Substitutions in a minibinder against a bacterial YebG family protein

The starting design is a helical minibinder of 65 residues, and the model cannot say with confidence how it sits on its target, a bacterial YebG family protein. All structures and binding effects here come from computation, not measurement.

Target sequence: MAVITKYVVVRNGVELDKEFLVKKEAEAYDKMLDAAENLAAFIKDRDLDIELEDSTVDAISVFLAKNGPEVVRILKGLKPMEAPAKKPQAKNGETQEVAVKKKAPAAKTGPKGK

Starting binder sequence: SMYEKAARFLLYAHEEIKAMGNPEMARQARAFLLPLYDELARAFRDKDEREARRQRRRLERLMSQ

Modelled complex:
């Protein structure tokens, strides 16, 4: 039973309390914390209408980073942004400045307005 | 429904932060997470306004405990 190896993550010169028996798990945890730092910076840069202390932003960011796969699943349910119209960049089979006329009636009618 | 999934995920976030034992941190998390739910609900592709409001009320109630 002689020897047990444990891995700890060190960030900014400070050892974290969590210990790992598998090096890859310690590395994954460290990488998760890198993502959390990026998320915290992003949130702080947003100038939200609410005041959040840095410790609160960090807690939210760590939770999001720990649950990245679930975040991705939720984000996939969002409505796609209005993409630029899928306009054919160039018509097949035609070359060049063949007037682009088609047709479209120009109606901008914007419906009224909006 | 995606509304339920989002609400449940954000409730778990609030509960994990609340378990850290700092009541002010929990209140600040709620102040961030509720509007985040509102933004997600507004952006979901498959609209269901009744379900969106139902999950929002439930989320707010559970976060206030």
């Amino acid at each position: 039973m002689a020897v047990i190896t444990k891995y700890v993550v060190v960030r900014n010169g400070v050892e974290l309390d969590k210990e790992f028996l598998v090096k890859k798990e310690a590395e994954a945890y460290d990488k998760m914390l890198d993502a959390a730092e990026n998320l915290a910076a992003f949130i702080k840069d947003r100038d939200l209408d609410i005041e959040l202390e840095d410790s609160t932003v960090d807690a939210i960011s760590v939770f999001l980073a720990k649950n990245g796969p679930e975040v991705v699943r939720i984000l996939k349910g969002l409505k796609p942004m209005e993409a630029p119209a899928k306009k054919p960049q160039a018509k097949n089979g035609e070359t060049q400045e063949v007037a682009v006329k088609k047709k479209a009636p120009a109606a901008k009618t914007g419906p009224k307005g909006k | 429904s995606m509304y339920e999934k989002a609400a449940r995920f954000l409730l778990y976030a609030h509960e994990e932060i609340k378990a850290m034992g700092n009541p002010e941190m929990a209140r600040q998390a709620r102040a961030f997470l509720l509007p985040l739910y509102d933004e997600l609900a507004r952006a979901f592709r498959d609209k269901d306004e009744r379900e969106a409001r139902r999950q929002r009320r439930r989320l707010e109630r559970l976060m206030s405990q």

Each round makes one or more substitutions in the template, meaning the best binder so far, and compares the variant with it. Only a variant that ranks higher is carried forward.

Round 1 tests Q28K/A31M/F32G, and the model predicts impaired binding. The binder's second helix gains a positive charge and a longer nonpolar side chain while losing an aromatic ring. Glycine may also destabilize the helix, but neither design has a reliable pose to show what matters.

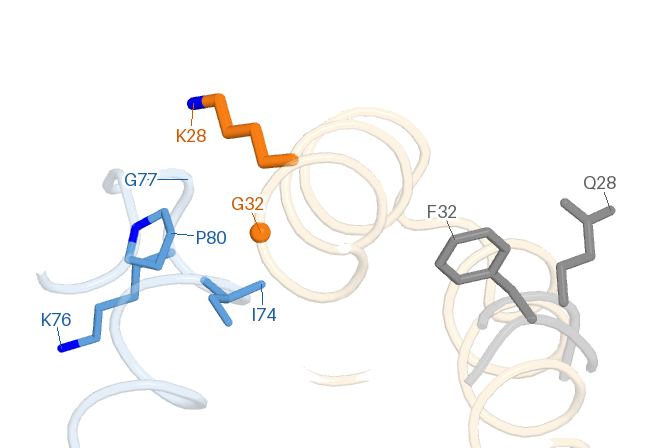
Q28K and F32G near target I74, K76, G77 and P80, with the old binder overlaid on the new pose, old side chains gray, new ones orange and target residues blue. Only one of the repeated predictions is pictured each time, with dashes for its possible hydrogen bonds; the text goes by what most predictions agree on, which may be fewer bonds.

Round 2 brings K5W/F9L/A31I, which per the model probably lowers affinity. The first helix trades a charge for a bulky ring and a ring for leucine, while the second gains a branched side chain. Placement stays uncertain, and the three effects cannot be separated.

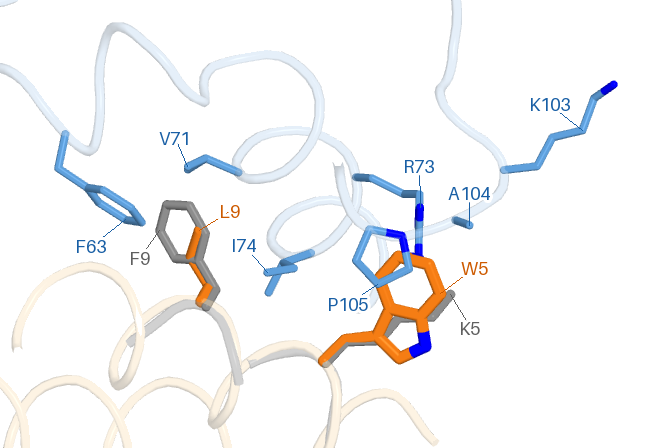
K5W and F9L overlaid on the variant's pose, with target residues including F63, V71, R73 and I74.

Round 3 sets R45P against the template, and the predicted advantage goes to the template. Proline removes a charge and a backbone NH from the loop after the binder's second helix and restricts its shape. No dependable contacts distinguish these possible costs.

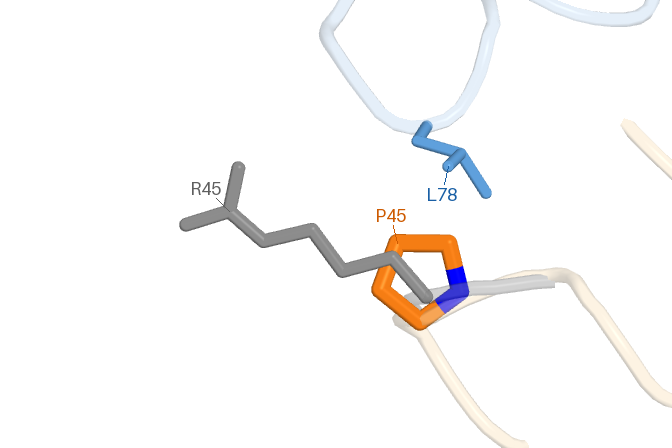
R45P overlaid on the variant's pose, with target L78.

For the F9L variant of round 4, modelled binding deteriorates. Leucine keeps this first-helix position hydrophobic but offers less surface than phenylalanine. With the pose unresolved, the cause remains open.

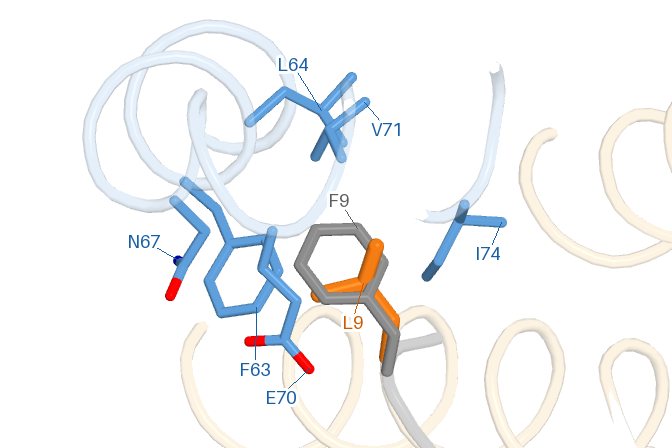
F9L with target F63, L64, N67, E70, V71 and I74.

In round 5, the model's output for Y12I/Q28H/F32Y is impaired binding. The first helix loses an aromatic ring, and the second gains an imidazole and a hydroxyl. The variant has no trustworthy placement from which to assign blame.

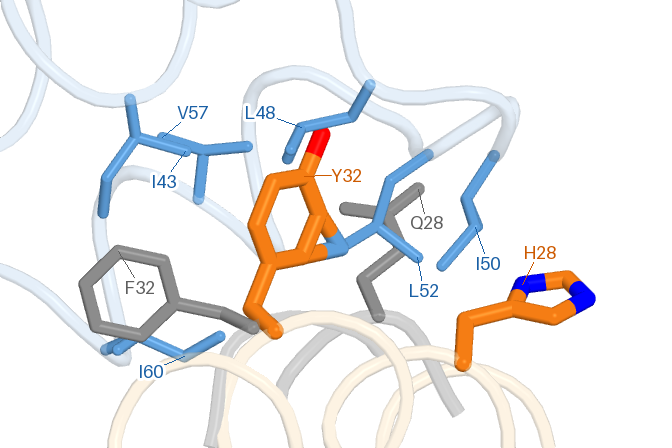
Q28H and F32Y overlaid on the variant's pose, with target I43, L48, I50, L52, V57 and I60.

Round 6 introduces E16N/Q28M/F44M, which probably lowers affinity according to the model. It removes an acid from the first helix, an amide from the second and a ring from the loop. The interface is still too uncertain to interpret.

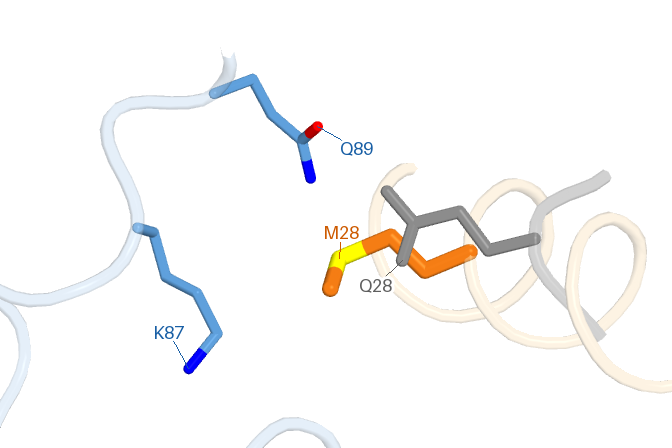
Q28M overlaid on the variant's pose, with target K87 and Q89.

Round 7 compares M2F/I17V/E24M with the template, and computed binding favors the template. Two hydrophobic side chains on the first helix change size, and an acid on the second becomes nonpolar. No reliable contacts account for the result.

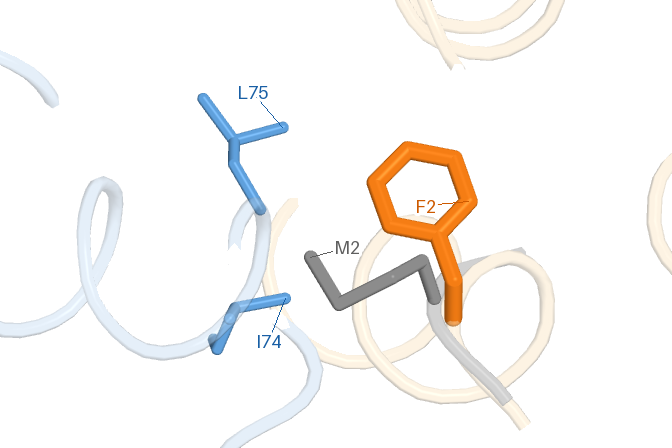
M2F overlaid on the variant's pose, with target I74 and L75.

With A43V in round 8, binding is expected to deteriorate. Valine branches close to the backbone and may fit the end of the second helix less comfortably than alanine, an inference from chemistry alone.

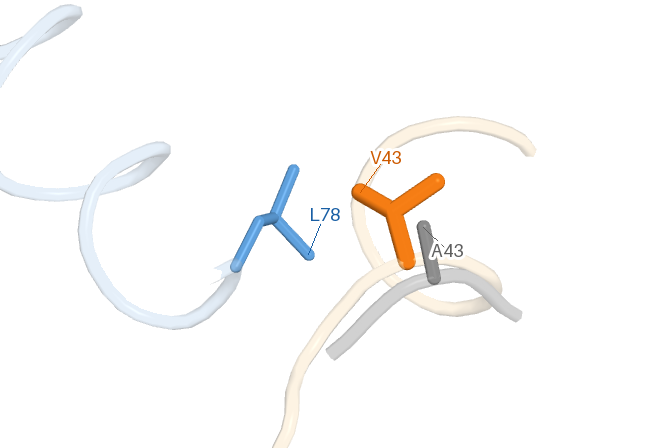
A43V with target L78.

For R45Y in round 9, the model reports impaired binding. Tyrosine, unlike proline, keeps the backbone NH, so the two results together suggest that arginine's side chain is useful in this loop, although the pose remains undefined.

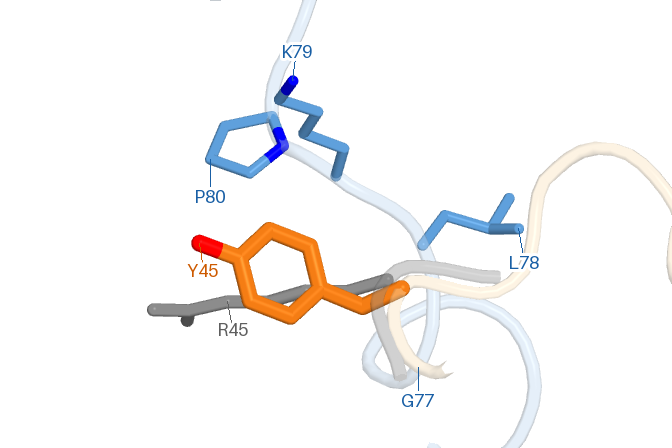
R45Y with target G77, L78, K79 and P80.

Round 10 makes K5R, which per the model probably boosts affinity greatly. Where the lysine design has no settled placement, this variant docks with binder R5, on the first helix, lying against target E70 and I74 and forming a salt bridge to E70. The charge is unchanged, so arginine's longer reach and broad guanidinium group may be what helps, despite the like charge of nearby target R73. The K5R variant becomes the template.

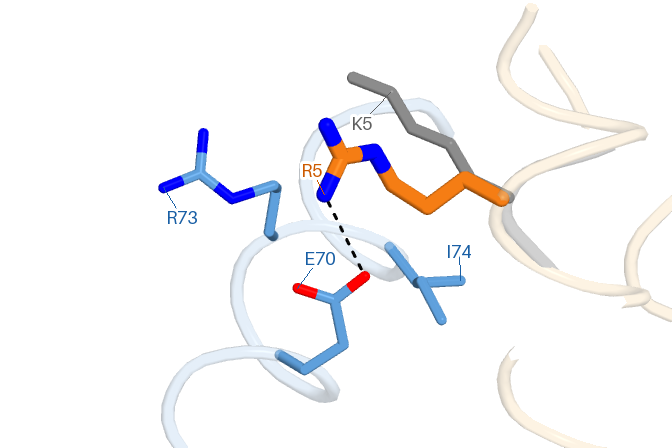
K5R with target E70, R73 and I74.

Round 11 weighs F44Y against this template, which holds a large predicted advantage. Binder F44 nestles against target I74, G77 and L78, whereas tyrosine keeps only G77. Its hydroxyl is plausibly unwelcome on this nonpolar patch. Elsewhere, binder R5 loses its packing with target E70, and binder E24 comes near the like-charged target E53.

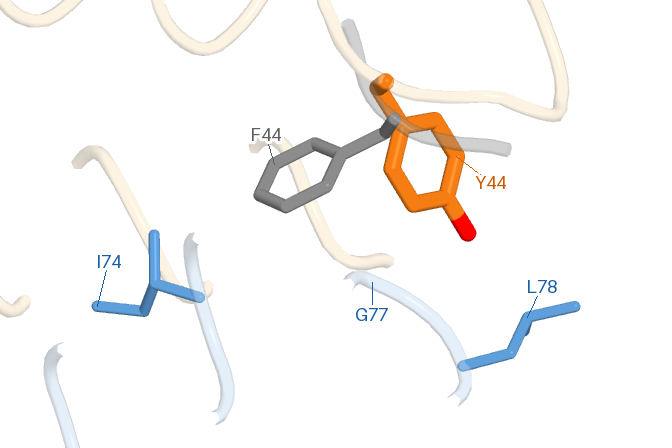
F44Y with target I74, G77 and L78.

For the R45V variant of round 12, computed binding deteriorates sharply. Binder R45 makes a backbone-to-backbone hydrogen bond with target G77, hydrogen-bonds to the backbone of L78 and rests against K79. Valine keeps the G77 bond and touches L78 and K79, but the bond to L78 disappears. Losing arginine's polar reach may be the cost, and a new contact between binder A31 and target I50 does not compensate.

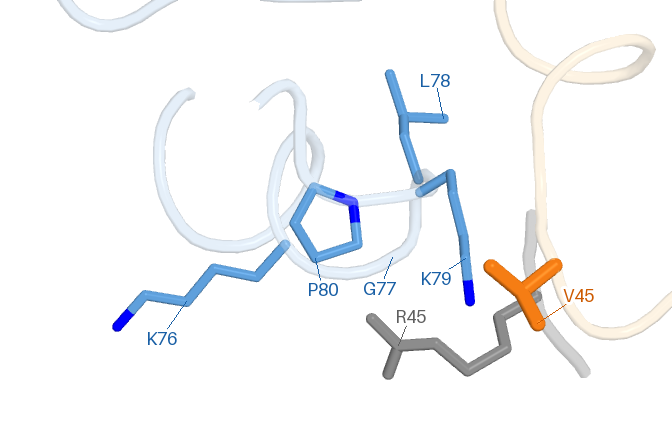
R45V with target K76, G77, L78, K79 and P80.

In round 13, the model's output for E16R/A29M/A43I is severely impaired binding. In the template, binder E16 lies against target F63 and pairs with K66, binder A29 grazes target T56 and I60, and binder A43 shares a backbone hydrogen bond with target K79. The variant can no longer be placed reliably. Charge reversal beside target K66 and crowding at either alanine site are all possible causes.

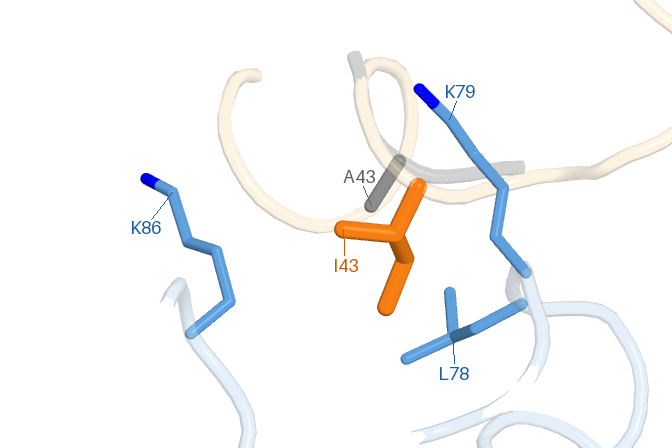
A43I overlaid on the template's pose, with target L78, K79 and K86.

Round 14 tries F32I, which the model suggests lowers affinity steeply. Binder F32 reaches from the second helix into a hydrophobic cluster of target I43, L48, L52 and I60, and with isoleucine the pose becomes uncertain. Hydrophobicity alone seems insufficient, perhaps because a shorter, branched side chain cannot span the cluster.

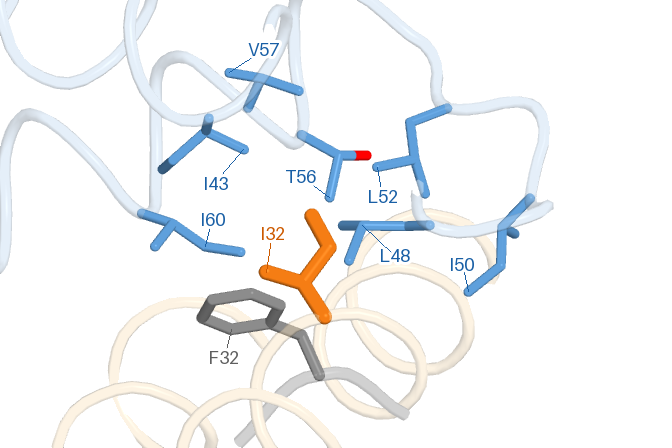
F32I with target residues including I43, L48, L52 and I60.

Round 15 pits F9S/Y12V/F44L against the template, and the prediction strongly favors the template. Binder F9 covers target F63, L64, N67, E70, V71 and I74, binder Y12 leans on target F63, and binder F44 holds the patch around target L78. Shrinking all three rings leaves no dependable pose, probably through lost packing, though their separate shares are unknown.

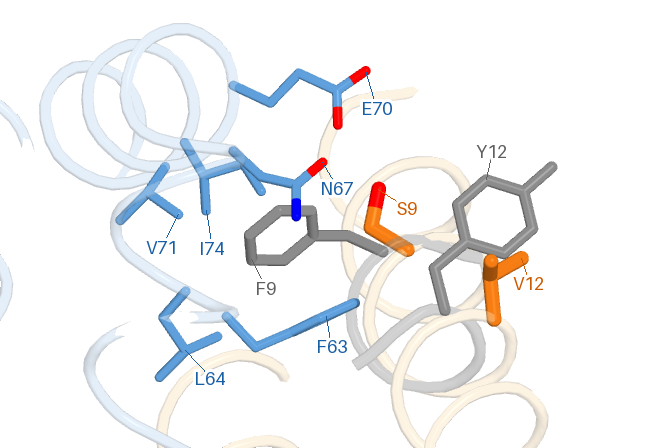
F9S and Y12V with target F63, L64, N67, E70, V71 and I74.

With A43G in round 16, predicted binding improves. Alanine and glycine make the same backbone hydrogen bond to target K79, so the contacts do not explain the gain. Glycine may let the helix turn into the loop more easily, which would fit the poorer showing of the valine and isoleucine variants. A43G joins K5R in the template.

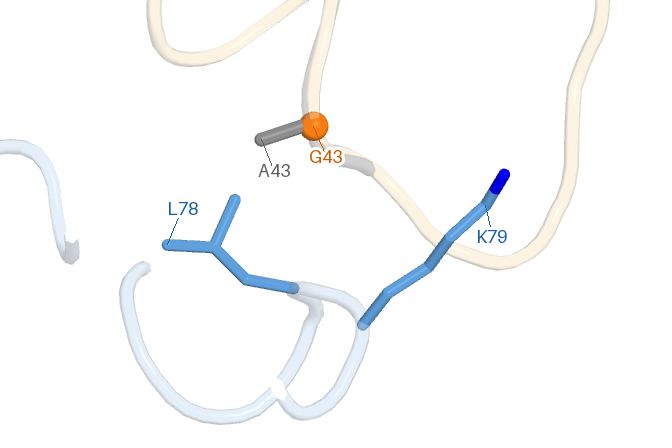
A43G with target L78 and K79.

For Y12A/E24R/P35Y in round 17, the model reports improved binding. Binder E24 and P35 have no steady target partners, whereas R24 forms a salt bridge with target E53 and Y35 lies across target L48 and I50. Replacing proline may also steady the second helix. Binder A12 only brushes target F63, where tyrosine makes fuller contact.

Elsewhere, binder M2, Q28 and A29 gain packing against target G77, E51 and I60, respectively. Binder R5 loses its packing with target E70, though their salt bridge remains, and binder E16 loses its salt bridge to target K66. The credit belongs to the three substitutions as a set, and all enter the template.

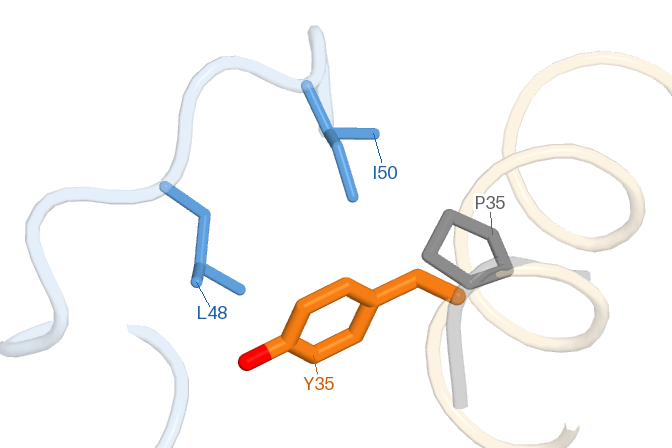
P35Y overlaid on the variant's pose, with target L48 and I50.

Round 18 applies F9L/E39Q/R45P, which per the model probably lowers affinity. Binder L9 lacks the ring's contact with target L64, and binder Q39 loses glutamate's faint touch on target A104. Binder P45 rests against target L78 and K79 but loses the backbone hydrogen bond to G77. Proline's missing NH makes it a reasonable suspect, consistent with round 3, although it is not isolated here.

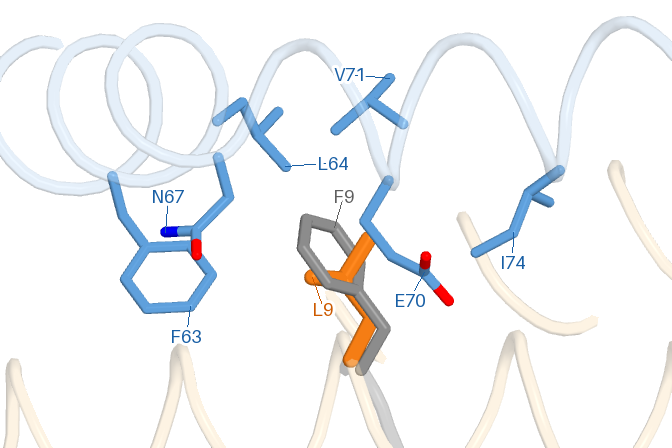
F9L in the triple variant, with target F63, L64, N67, E70, V71 and I74.

Round 19 compares F9L alone with the template, and predicted binding is about tied. Leucine keeps target F63, N67, V71 and I74 but gives up L64 and E70. Binder A6 and A12 settle against target I74 and F63, respectively, perhaps compensating, while binder M2 leaves target G77. The cost seen in round 4 thus appears to depend on the surrounding sequence, and the loss in round 18 more likely involves its other substitutions. The template keeps F9.

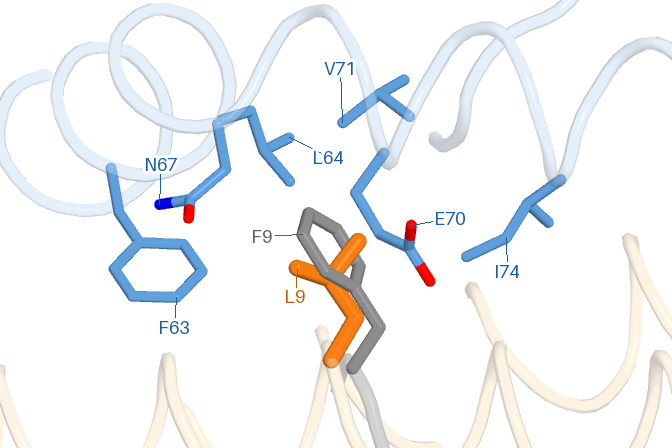
F9L alone, with target F63, L64, N67, E70, V71 and I74.

The best design overall carries K5R/Y12A/E24R/P35Y/A43G. It ranks far above the start, and its interface is predicted with confidence.

Final binder sequence: SMYERAARFLLAAHEEIKAMGNPRMARQARAFLLYLYDELARGFRDKDEREARRQRRRLERLMSQ

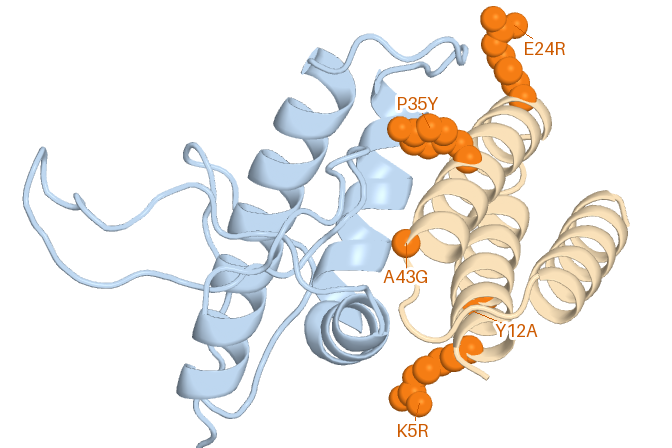
The final complex, with the target pale blue, the binder pale orange and side chains that differ from the start as orange spheres.

Against this target, the predictions favor hydrophobic anchors bordered by polar contacts. Binder position 32 prefers phenylalanine for the cluster of target I43, L48, L52 and I60, as does position 44 for target I74, G77 and L78. Position 9 suits a large nonpolar side chain between target F63 and I74, with leucine matching phenylalanine only in the best template. Around these anchors, the model favors arginine at 5 to pair with target E70, and glycine at 43 and arginine at 45, whose backbones bond to target K79 and G77. Alanine at 12, arginine at 24 facing target E53, and tyrosine at 35 over target L48 and I50 are favored as a group. The predictions argue against isoleucine at 32, a hydroxyl on the ring at 44, branched side chains at 43, and proline, valine or tyrosine at 45.